# Reshaping a nanobody against an AsnC/Lrp ligand-binding domain

The target was an AsnC/Lrp transcription regulator ligand-binding domain protein: MRRVTRNSAVTAFVLITVPANNSGNVVNTLMDEYSEFVTEAAAVYGEADVIAKVELPSIDQLHRLVMDKIQNIPHVRVTRTFIIVPRHHQIR

The starting binder was a nanobody: QVKLQESGGGLVQPGGSLRLSCASSVPVSSFFIIGWYRQAPGKQRELVAGIYKKGSTEYADSVKGRFTISRDDAKNTVFLQMNSLTTEDTAVYYCNAELLADGEAATYWGQGTQVTVSS

The two are predicted to dock like this:
Amino acid sequence: MRRVTRNSAVTAFVLITVPANNSGNVVNTLMDEYSEFVTEAAAVYGEADVIAKVELPSIDQLHRLVMDKIQNIPHVRVTRTFIIVPRHHQIR
Amino acid sequence: QVKLQESGGGLVQPGGSLRLSCASSVPVSSFFIIGWYRQAPGKQRELVAGIYKKGSTEYADSVKGRFTISRDDAKNTVFLQMNSLTTEDTAVYYCNAELLADGEAATYWGQGTQVTVSS
Repeated sequence: MRRVTRNSAVTAFVLITVPANNSGNVVNTLMDEYSEFVTEAAAVYGEADVIAKVELPSIDQLHRLVMDKIQNIPHVRVTRTFIIVPRHHQIR
Repeated sequence: QVKLQESGGGLVQPGGSLRLSCASSVPVSSFFIIGWYRQAPGKQRELVAGIYKKGSTEYADSVKGRFTISRDDAKNTVFLQMNSLTTEDTAVYYCNAELLADGEAATYWGQGTQVTVSS
């Protein structure tokens, strides 16, 4: 058994749909209770109500975060996850 | 170079208790998650318990209420308190940690410690 494995971190945007007047509470929950995973979160206009940026060691960790945690936050209706392609991720 | 070293395994009767330790060569609070996997003969390795950097915990359903993970930052050690053991808990237990830094991830494994629950 190999003792060490190395790879790129997994970064993703998670778009979240919530009922009216719930975006602020969901943002607060993401930043206060899920700060292990969530690097930023914001209420947004458009097709989603909240967007969160997350960083994790693996796809399996990302799947568990979305399915077992984010989707169970009160008022979260729909999530859509966009995994960043590391080669095409630019940060100023 | 991160090293993880398990201790505390052994033979115990059903209903008994054991406490596993995992000593780390780096601060245990620096890992994204550190915890325990186990593998019984002929079975897949499965997560038992984990503790995240900021202190939240995660348990397999089969061990909830019987096992407790804890972290001692001063000793650079993670513990697994195992109570009410059954023969189904017999396995090799591995310390496992995931580090996340600078856009990179790394996974580390210990050597494993045998836990045997037998009448």

The binder's CDR3 loop paired backbones with the target's N-terminal strand and rested against target Pro57. CDR1 and CDR2 met the target loop around Glu36 and Phe37, beside a helix bearing target Gln61 and Arg64.

All structures and binding changes here were computed, not measured. Numbering is sequential along each chain, not by an antibody scheme, and residues are the binder's unless marked as the target's.

## Round 1: valine in place of Leu100 and Ala106

In CDR3, Leu100 lay against target Ala9, Glu55, Leu56 and Pro57, while Ala106 grazed target Thr5 and Arg6. Predicted affinity stayed about level, and the starting design remained the running best. Val106 reached target Arg6, but the shorter Val100 lost target Ala9 and Leu56, so gain and loss may have cancelled.

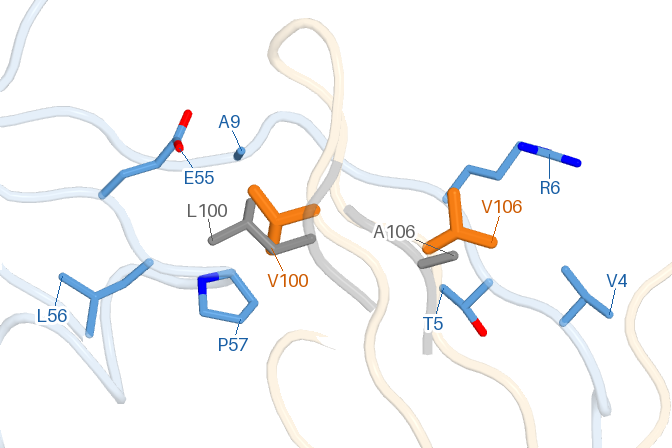
Valines in place of Leu100 and Ala106 near target Arg6 and Pro57, with old side chains gray, new ones orange and target residues blue. Dashes in these pictures mark polar contacts in a single prediction; some don't hold up in repeat predictions, and the text doesn't count them.

## Round 2: arginine in place of Lys53, isoleucine in place of Glu104, serine in place of Ala106

Lys53 in CDR2 brushed target Glu36, while Glu104 and Ala106 skimmed the target strand. These changes made for a far worse predicted binder, with no reliable placement on the target. Such faint original contacts did not explain the drop.

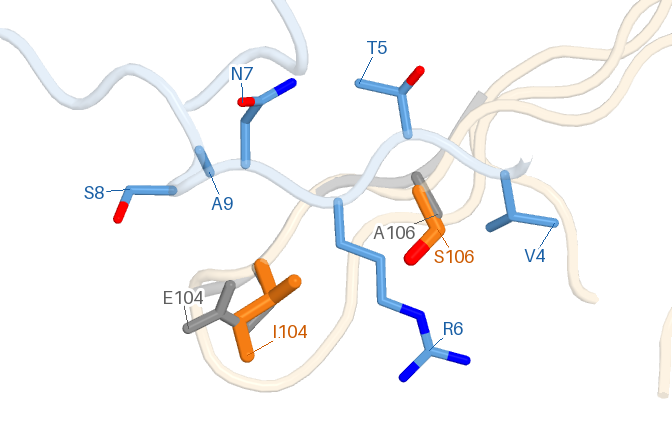
Ile104 and Ser106 beside target Val4 through Ala9.

## Round 3: serine in place of Glu104, leucine in place of Tyr108

Glu104 lay loosely along target Asn7 to Ala9, and Tyr108 leaned on target Val4. Predicted affinity was severely compromised, and no credible complex emerged. Both changes shortened CDR3 side chains, but neither could be singled out.

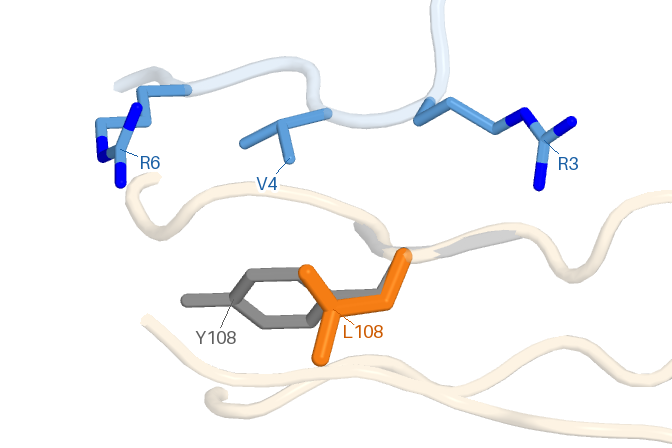
Leu108, overlaid on the earlier pose, near target Arg3, Val4 and Arg6.

## Round 4: valine in place of Ala105

Ala105 shared a backbone hydrogen bond with target Asn7 and touched target Pro57. With valine, the binder ended up weaker in the prediction. Val105 kept both contacts and added target Ala9, but Leu100 lost target Pro57. In this setting, the branched side chain may have crowded its neighbour.

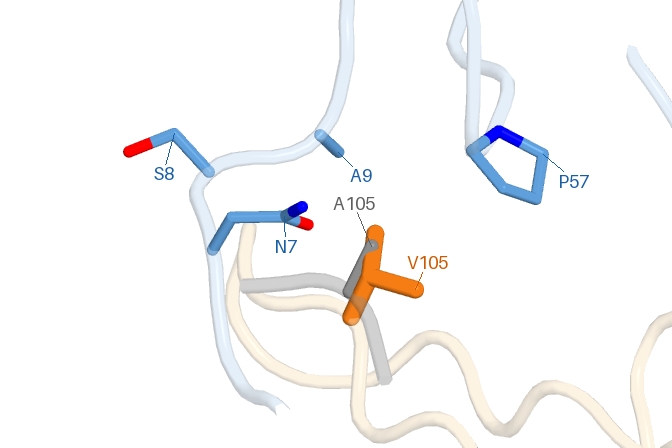
Val105 among target Asn7, Ala9 and Pro57.

## Round 5: isoleucine in place of Leu100, valine in place of Thr107, histidine in place of Tyr108

Leu100 occupied the patch around target Leu56, Thr107 paired backbones with target Thr5, and Tyr108 touched target Val4. Together, the changes hurt predicted binding. Val107 and His108 preserved their contacts, but Ile100 missed target Ala9, and Glu98 lost its hydrogen bond to target Gln61. CDR3 may have sat less snugly.

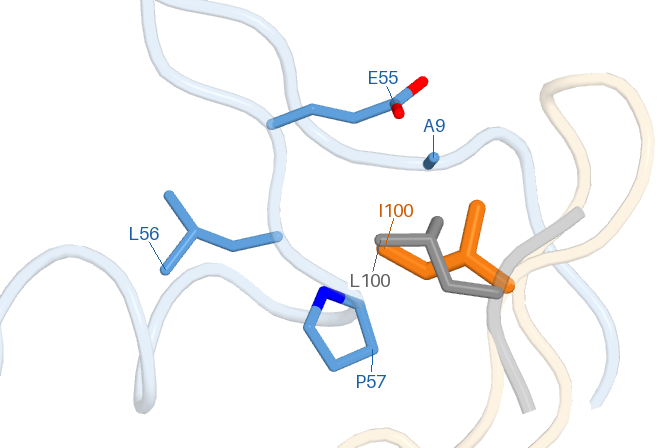
Ile100 beside target Ala9, Glu55, Leu56 and Pro57.

## Round 6: glycine in place of Phe32, leucine in place of Ile33 and Gly103

In CDR1, Phe32 covered target Glu36, Phe37, Leu56 and Pro57, while Ile33 grazed target Gln61. Gly103 bonded to the backbone of target Ala9. Predicted binding deteriorated sharply, leaving no dependable pose. Removing the aromatic ring plausibly emptied a hydrophobic contact, though restricting the flexible glycine could also have mattered.

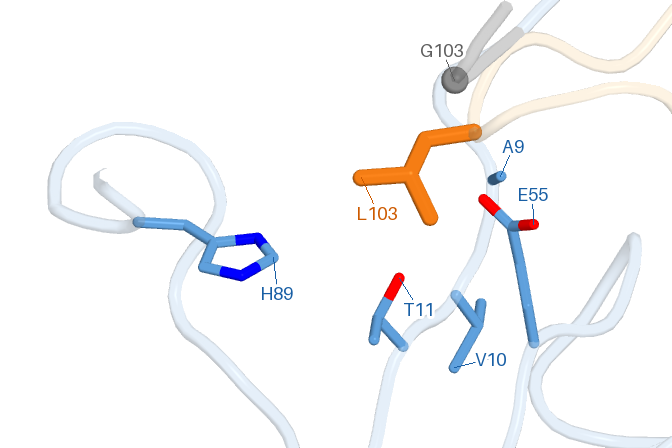
Leu103, overlaid on the earlier pose, near target Ala9, Thr11 and Glu55.

## Round 7: tyrosine in place of Leu100, serine in place of Thr107

Leu100 nestled between target Ala9 and Pro57, and Thr107 held the backbone of target Thr5. Predicted affinity fell steeply, and the binding position became uncertain. Tyrosine may have been too bulky, or serine, which favors strands less than threonine, may have loosened the pairing.

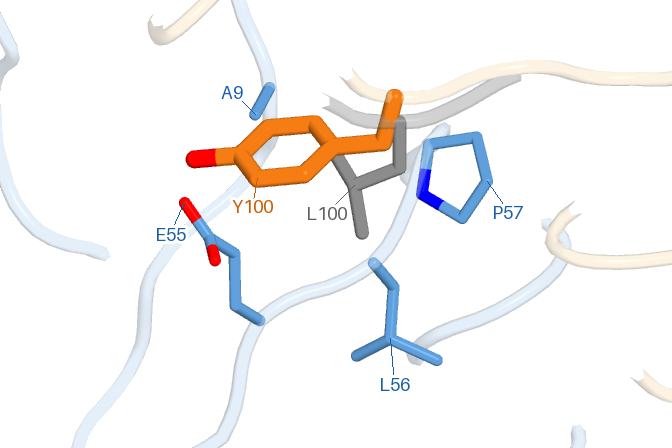
Tyr100, overlaid on the earlier pose, near target Ala9, Leu56 and Pro57.

## Round 8: methionine in place of Glu98, tryptophan in place of Ala105, tyrosine in place of Ala106

In CDR3, Glu98 hydrogen-bonded to target Gln61 and, like Ala105, touched target Pro57. Ala106 hardly met the target strand. The result was a much worse predicted binder with no convincing pose. Methionine probably could not sustain the hydrogen bond, but the two added aromatics clouded the cause.

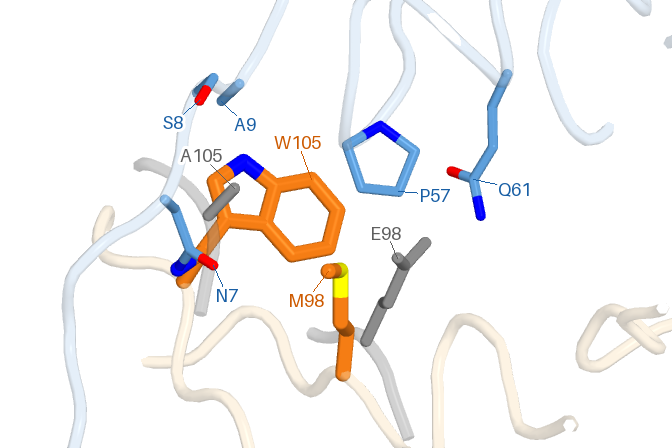
Trp105 and Met98 near target Asn7, Pro57 and Gln61.

## Round 9: valine in place of Ala106

Ala106 made only glancing contact with target Thr5 and Arg6. Predicted affinity improved, and this variant became the running best. Val106 rested on target Arg6, and Ser56 gained a backbone hydrogen bond to target Glu36. Valine's preference for strands may have steadied the pairing. In hindsight, Val100 had apparently offset this benefit in round 1.

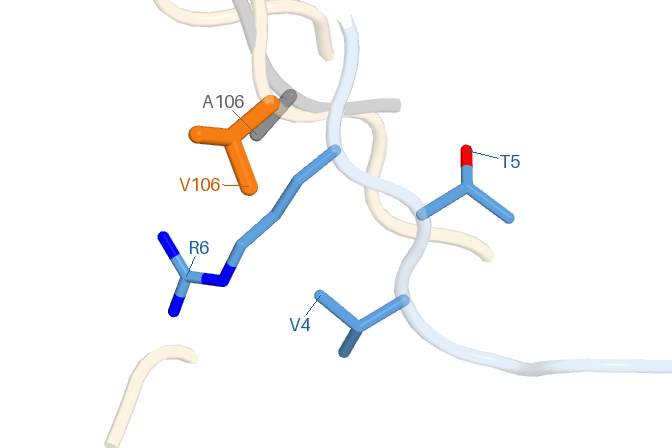
Val106 beside target Val4, Thr5 and Arg6.

## Round 10: leucine in place of Glu58, glutamine in place of Glu98

Glu58 in CDR2, initially salt-bridged to target Arg64, now had no steady partner. Glu98 still met target Pro57 and Gln61. The binder ended up far weaker in the prediction, without a trustworthy pose. The contacts offered little explanation, since glutamine can also form hydrogen bonds.

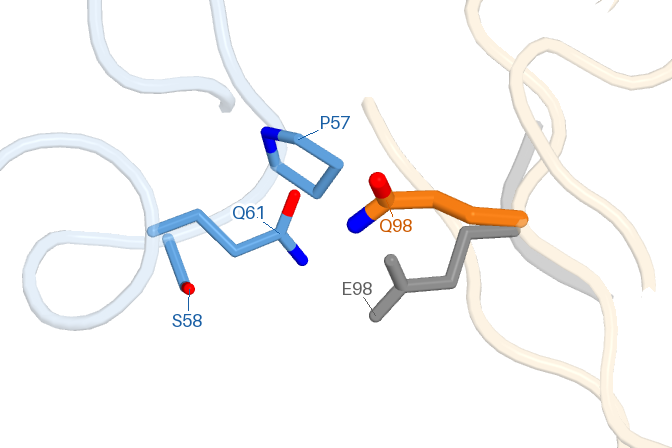
Gln98, overlaid on the earlier pose, near target Pro57 and Gln61.

## Round 11: serine in place of Gly55, threonine in place of Glu98, tyrosine in place of Thr107

Gly55 in CDR2 and Thr107 made backbone hydrogen bonds to target Glu36 and Thr5 respectively, while Glu98 reached target Gln61. These changes badly hurt predicted binding, and no clear pose remained. Threonine was perhaps too short to reach target Gln61, though it was not tested alone.

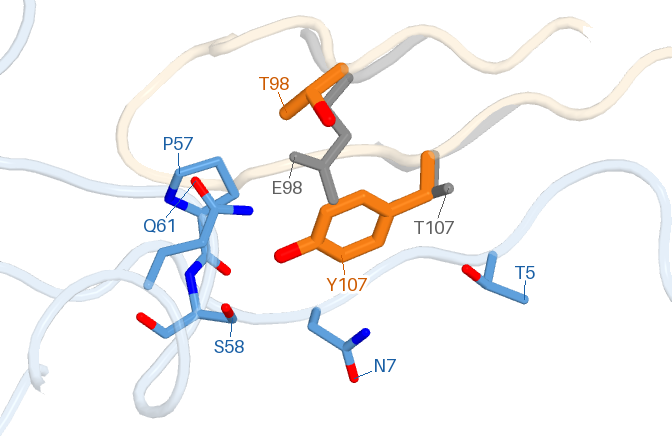
Tyr107 and Thr98, overlaid on the earlier pose, near target Thr5, Pro57 and Gln61.

## Round 12: isoleucine in place of Lys54

Lys54 in CDR2 lay across target Ser35 and Glu36, with a backbone hydrogen bond to the latter. Predicted binding deteriorated greatly, with no reliable placement. Flexible, positively charged lysine probably suited this polar, acidic loop better than branched, nonpolar isoleucine.

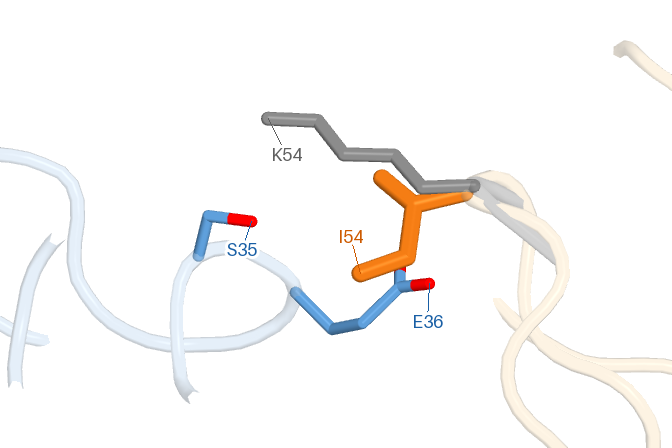
Ile54, overlaid on the earlier pose, beside target Ser35 and Glu36.

## Round 13: leucine in place of Glu58, glutamine in place of Glu98, valine in place of Ala105

Glu58 lacked a steady contact, Glu98 met target Pro57 and Gln61, and Ala105 touched target Asn7, Ala9 and Pro57. Predicted affinity rose, and all three changes joined Val106 in the running best.

Leu58 settled against target Gln61 and Arg64, Gln98 kept the hydrogen bond, and Val105 added packing against target Asn7. Tyr52 and Thr57 gained hydrogen bonds to target Gln61 and Lys69, while Gly55 and Ser56 lost theirs to target Glu36. CDR2 had apparently shifted toward the helix. These changes had lowered predicted binding when split between rounds 4 and 10, so their benefit seemed to depend on context.

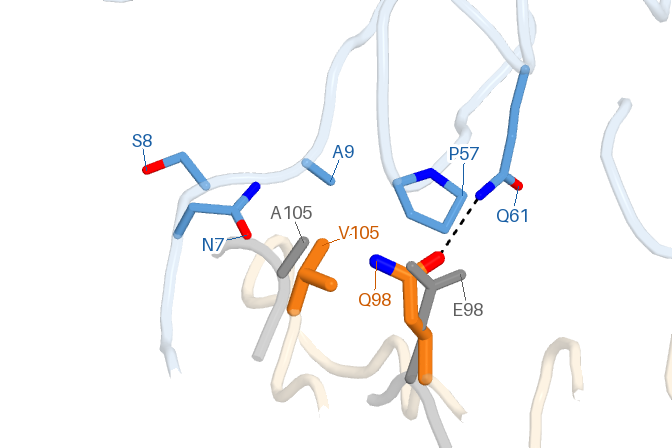
Val105 and Gln98 near target Asn7, Pro57 and Gln61.

## Round 14: glycine in place of Phe32, asparagine in place of Lys53, tryptophan in place of Tyr59

Phe32 covered target Phe37, Leu56 and Pro57. In CDR2, Lys53 and Tyr59 made backbone hydrogen bonds to target Glu36 and Arg64 respectively. The changes made for a far worse predicted binder with no credible pose. As in round 6, losing Phe32 was a plausible but unisolated cause.

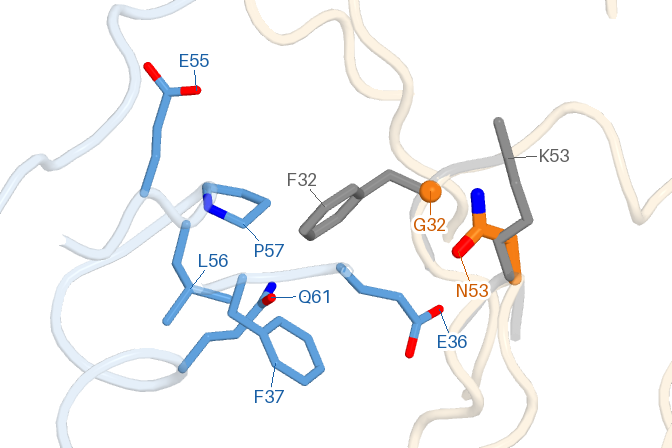
Gly32 and Asn53 near target Glu36, Phe37, Leu56 and Pro57.

## Round 15: valine in place of Ser56, asparagine in place of Tyr108

Ser56 in CDR2 skimmed target Glu33, Glu36 and Phe37, while Tyr108 rested on target Val4. Predicted affinity improved, and both changes entered the running best. Val56 fitted against target Tyr34, Phe37 and Lys69, whereas Asn108 scarcely reached the target. Nonpolar packing against the aromatic rings may have helped, although neither change was tested alone.

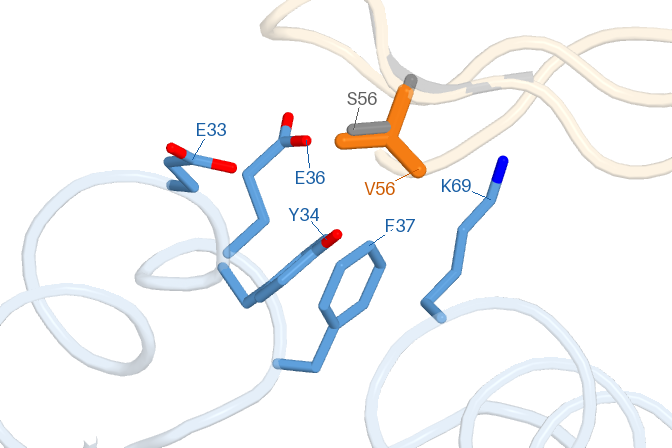
Val56 among target Tyr34, Phe37 and Lys69.

## Round 16: tryptophan in place of Val105, phenylalanine in place of Thr107

Val105 touched target Asn7, Ala9 and Pro57, and both residues paired backbones with the target strand. The binder ended up weaker in the prediction. The pairing survived and Phe107 reached target Asn7 and Pro57, but Phe32 lost target Phe37, Gln98 lost target Pro57, and Tyr59 lost its bond to target Arg64. The large rings may have nudged other loops out of position.

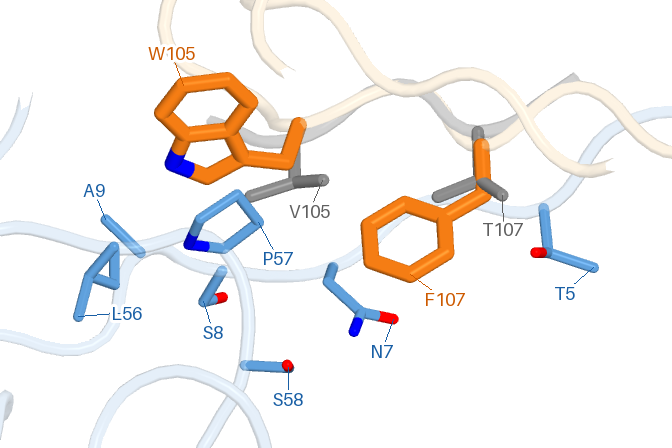
Trp105 and Phe107 near target Thr5, Asn7 and Pro57.

## Round 17: threonine in place of Gln98, isoleucine in place of Leu100, asparagine in place of Val106

Gln98 bonded to target Gln61, Leu100 filled the patch around target Leu56, and Val106 now only grazed the target strand. These changes severely hurt predicted binding, leaving no dependable pose. Shorter reach, altered branching and weaker strand preference, respectively, could each have contributed.

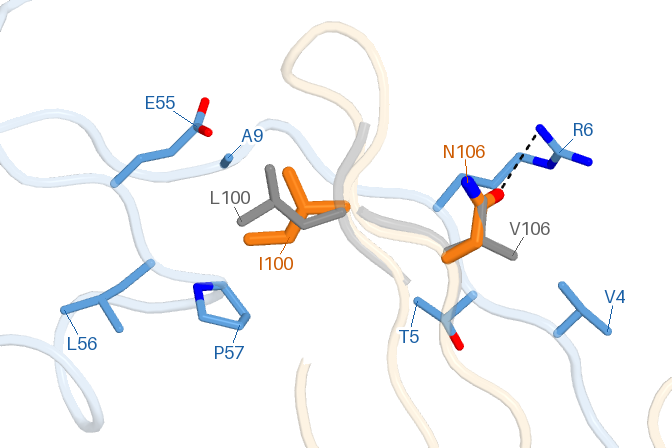
Ile100 and Asn106 near target Arg6, Leu56 and Pro57.

## The overall best design

The round 15 design was the overall best, predicted to bind far better than the start, with a confidently modelled interface. It carried Val56, Leu58, Gln98, Val105, Val106 and Asn108.

Its sequence was: QVKLQESGGGLVQPGGSLRLSCASSVPVSSFFIIGWYRQAPGKQRELVAGIYKKGVTLYADSVKGRFTISRDDAKNTVFLQMNSLTTEDTAVYYCNAQLLADGEVVTNWGQGTQVTVSS

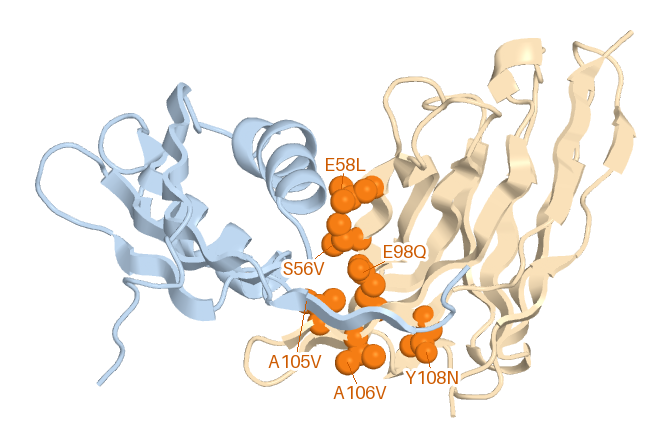
The final complex, with the target pale blue, the binder pale orange and changed side chains as orange spheres.

## What the target asked of a binder

The predictions favored a strand-like CDR3, with Gly103, Val105, Thr107 and framework Trp109 pairing backbones with target Ala9, Asn7, Thr5 and Arg3. Valine suited position 106, but suited 105 only alongside other changes. Around target Leu56 and Pro57, the favored arrangement kept aromatic Phe32 and Tyr52, leucine at 100, and a long polar side chain at 98 to reach target Gln61.

In CDR2, the predictions favored lysine at 54 beside the acidic target loop and, within the combinations tested, nonpolar Val56 and Leu58 against target Phe37 and the helix. They disfavored isoleucine at 54 and combinations containing glycine at 32, threonine at 98, replacements for Leu100, or bulky aromatics at 105 to 107. Most of those changes came in groups, so their individual costs remained uncertain.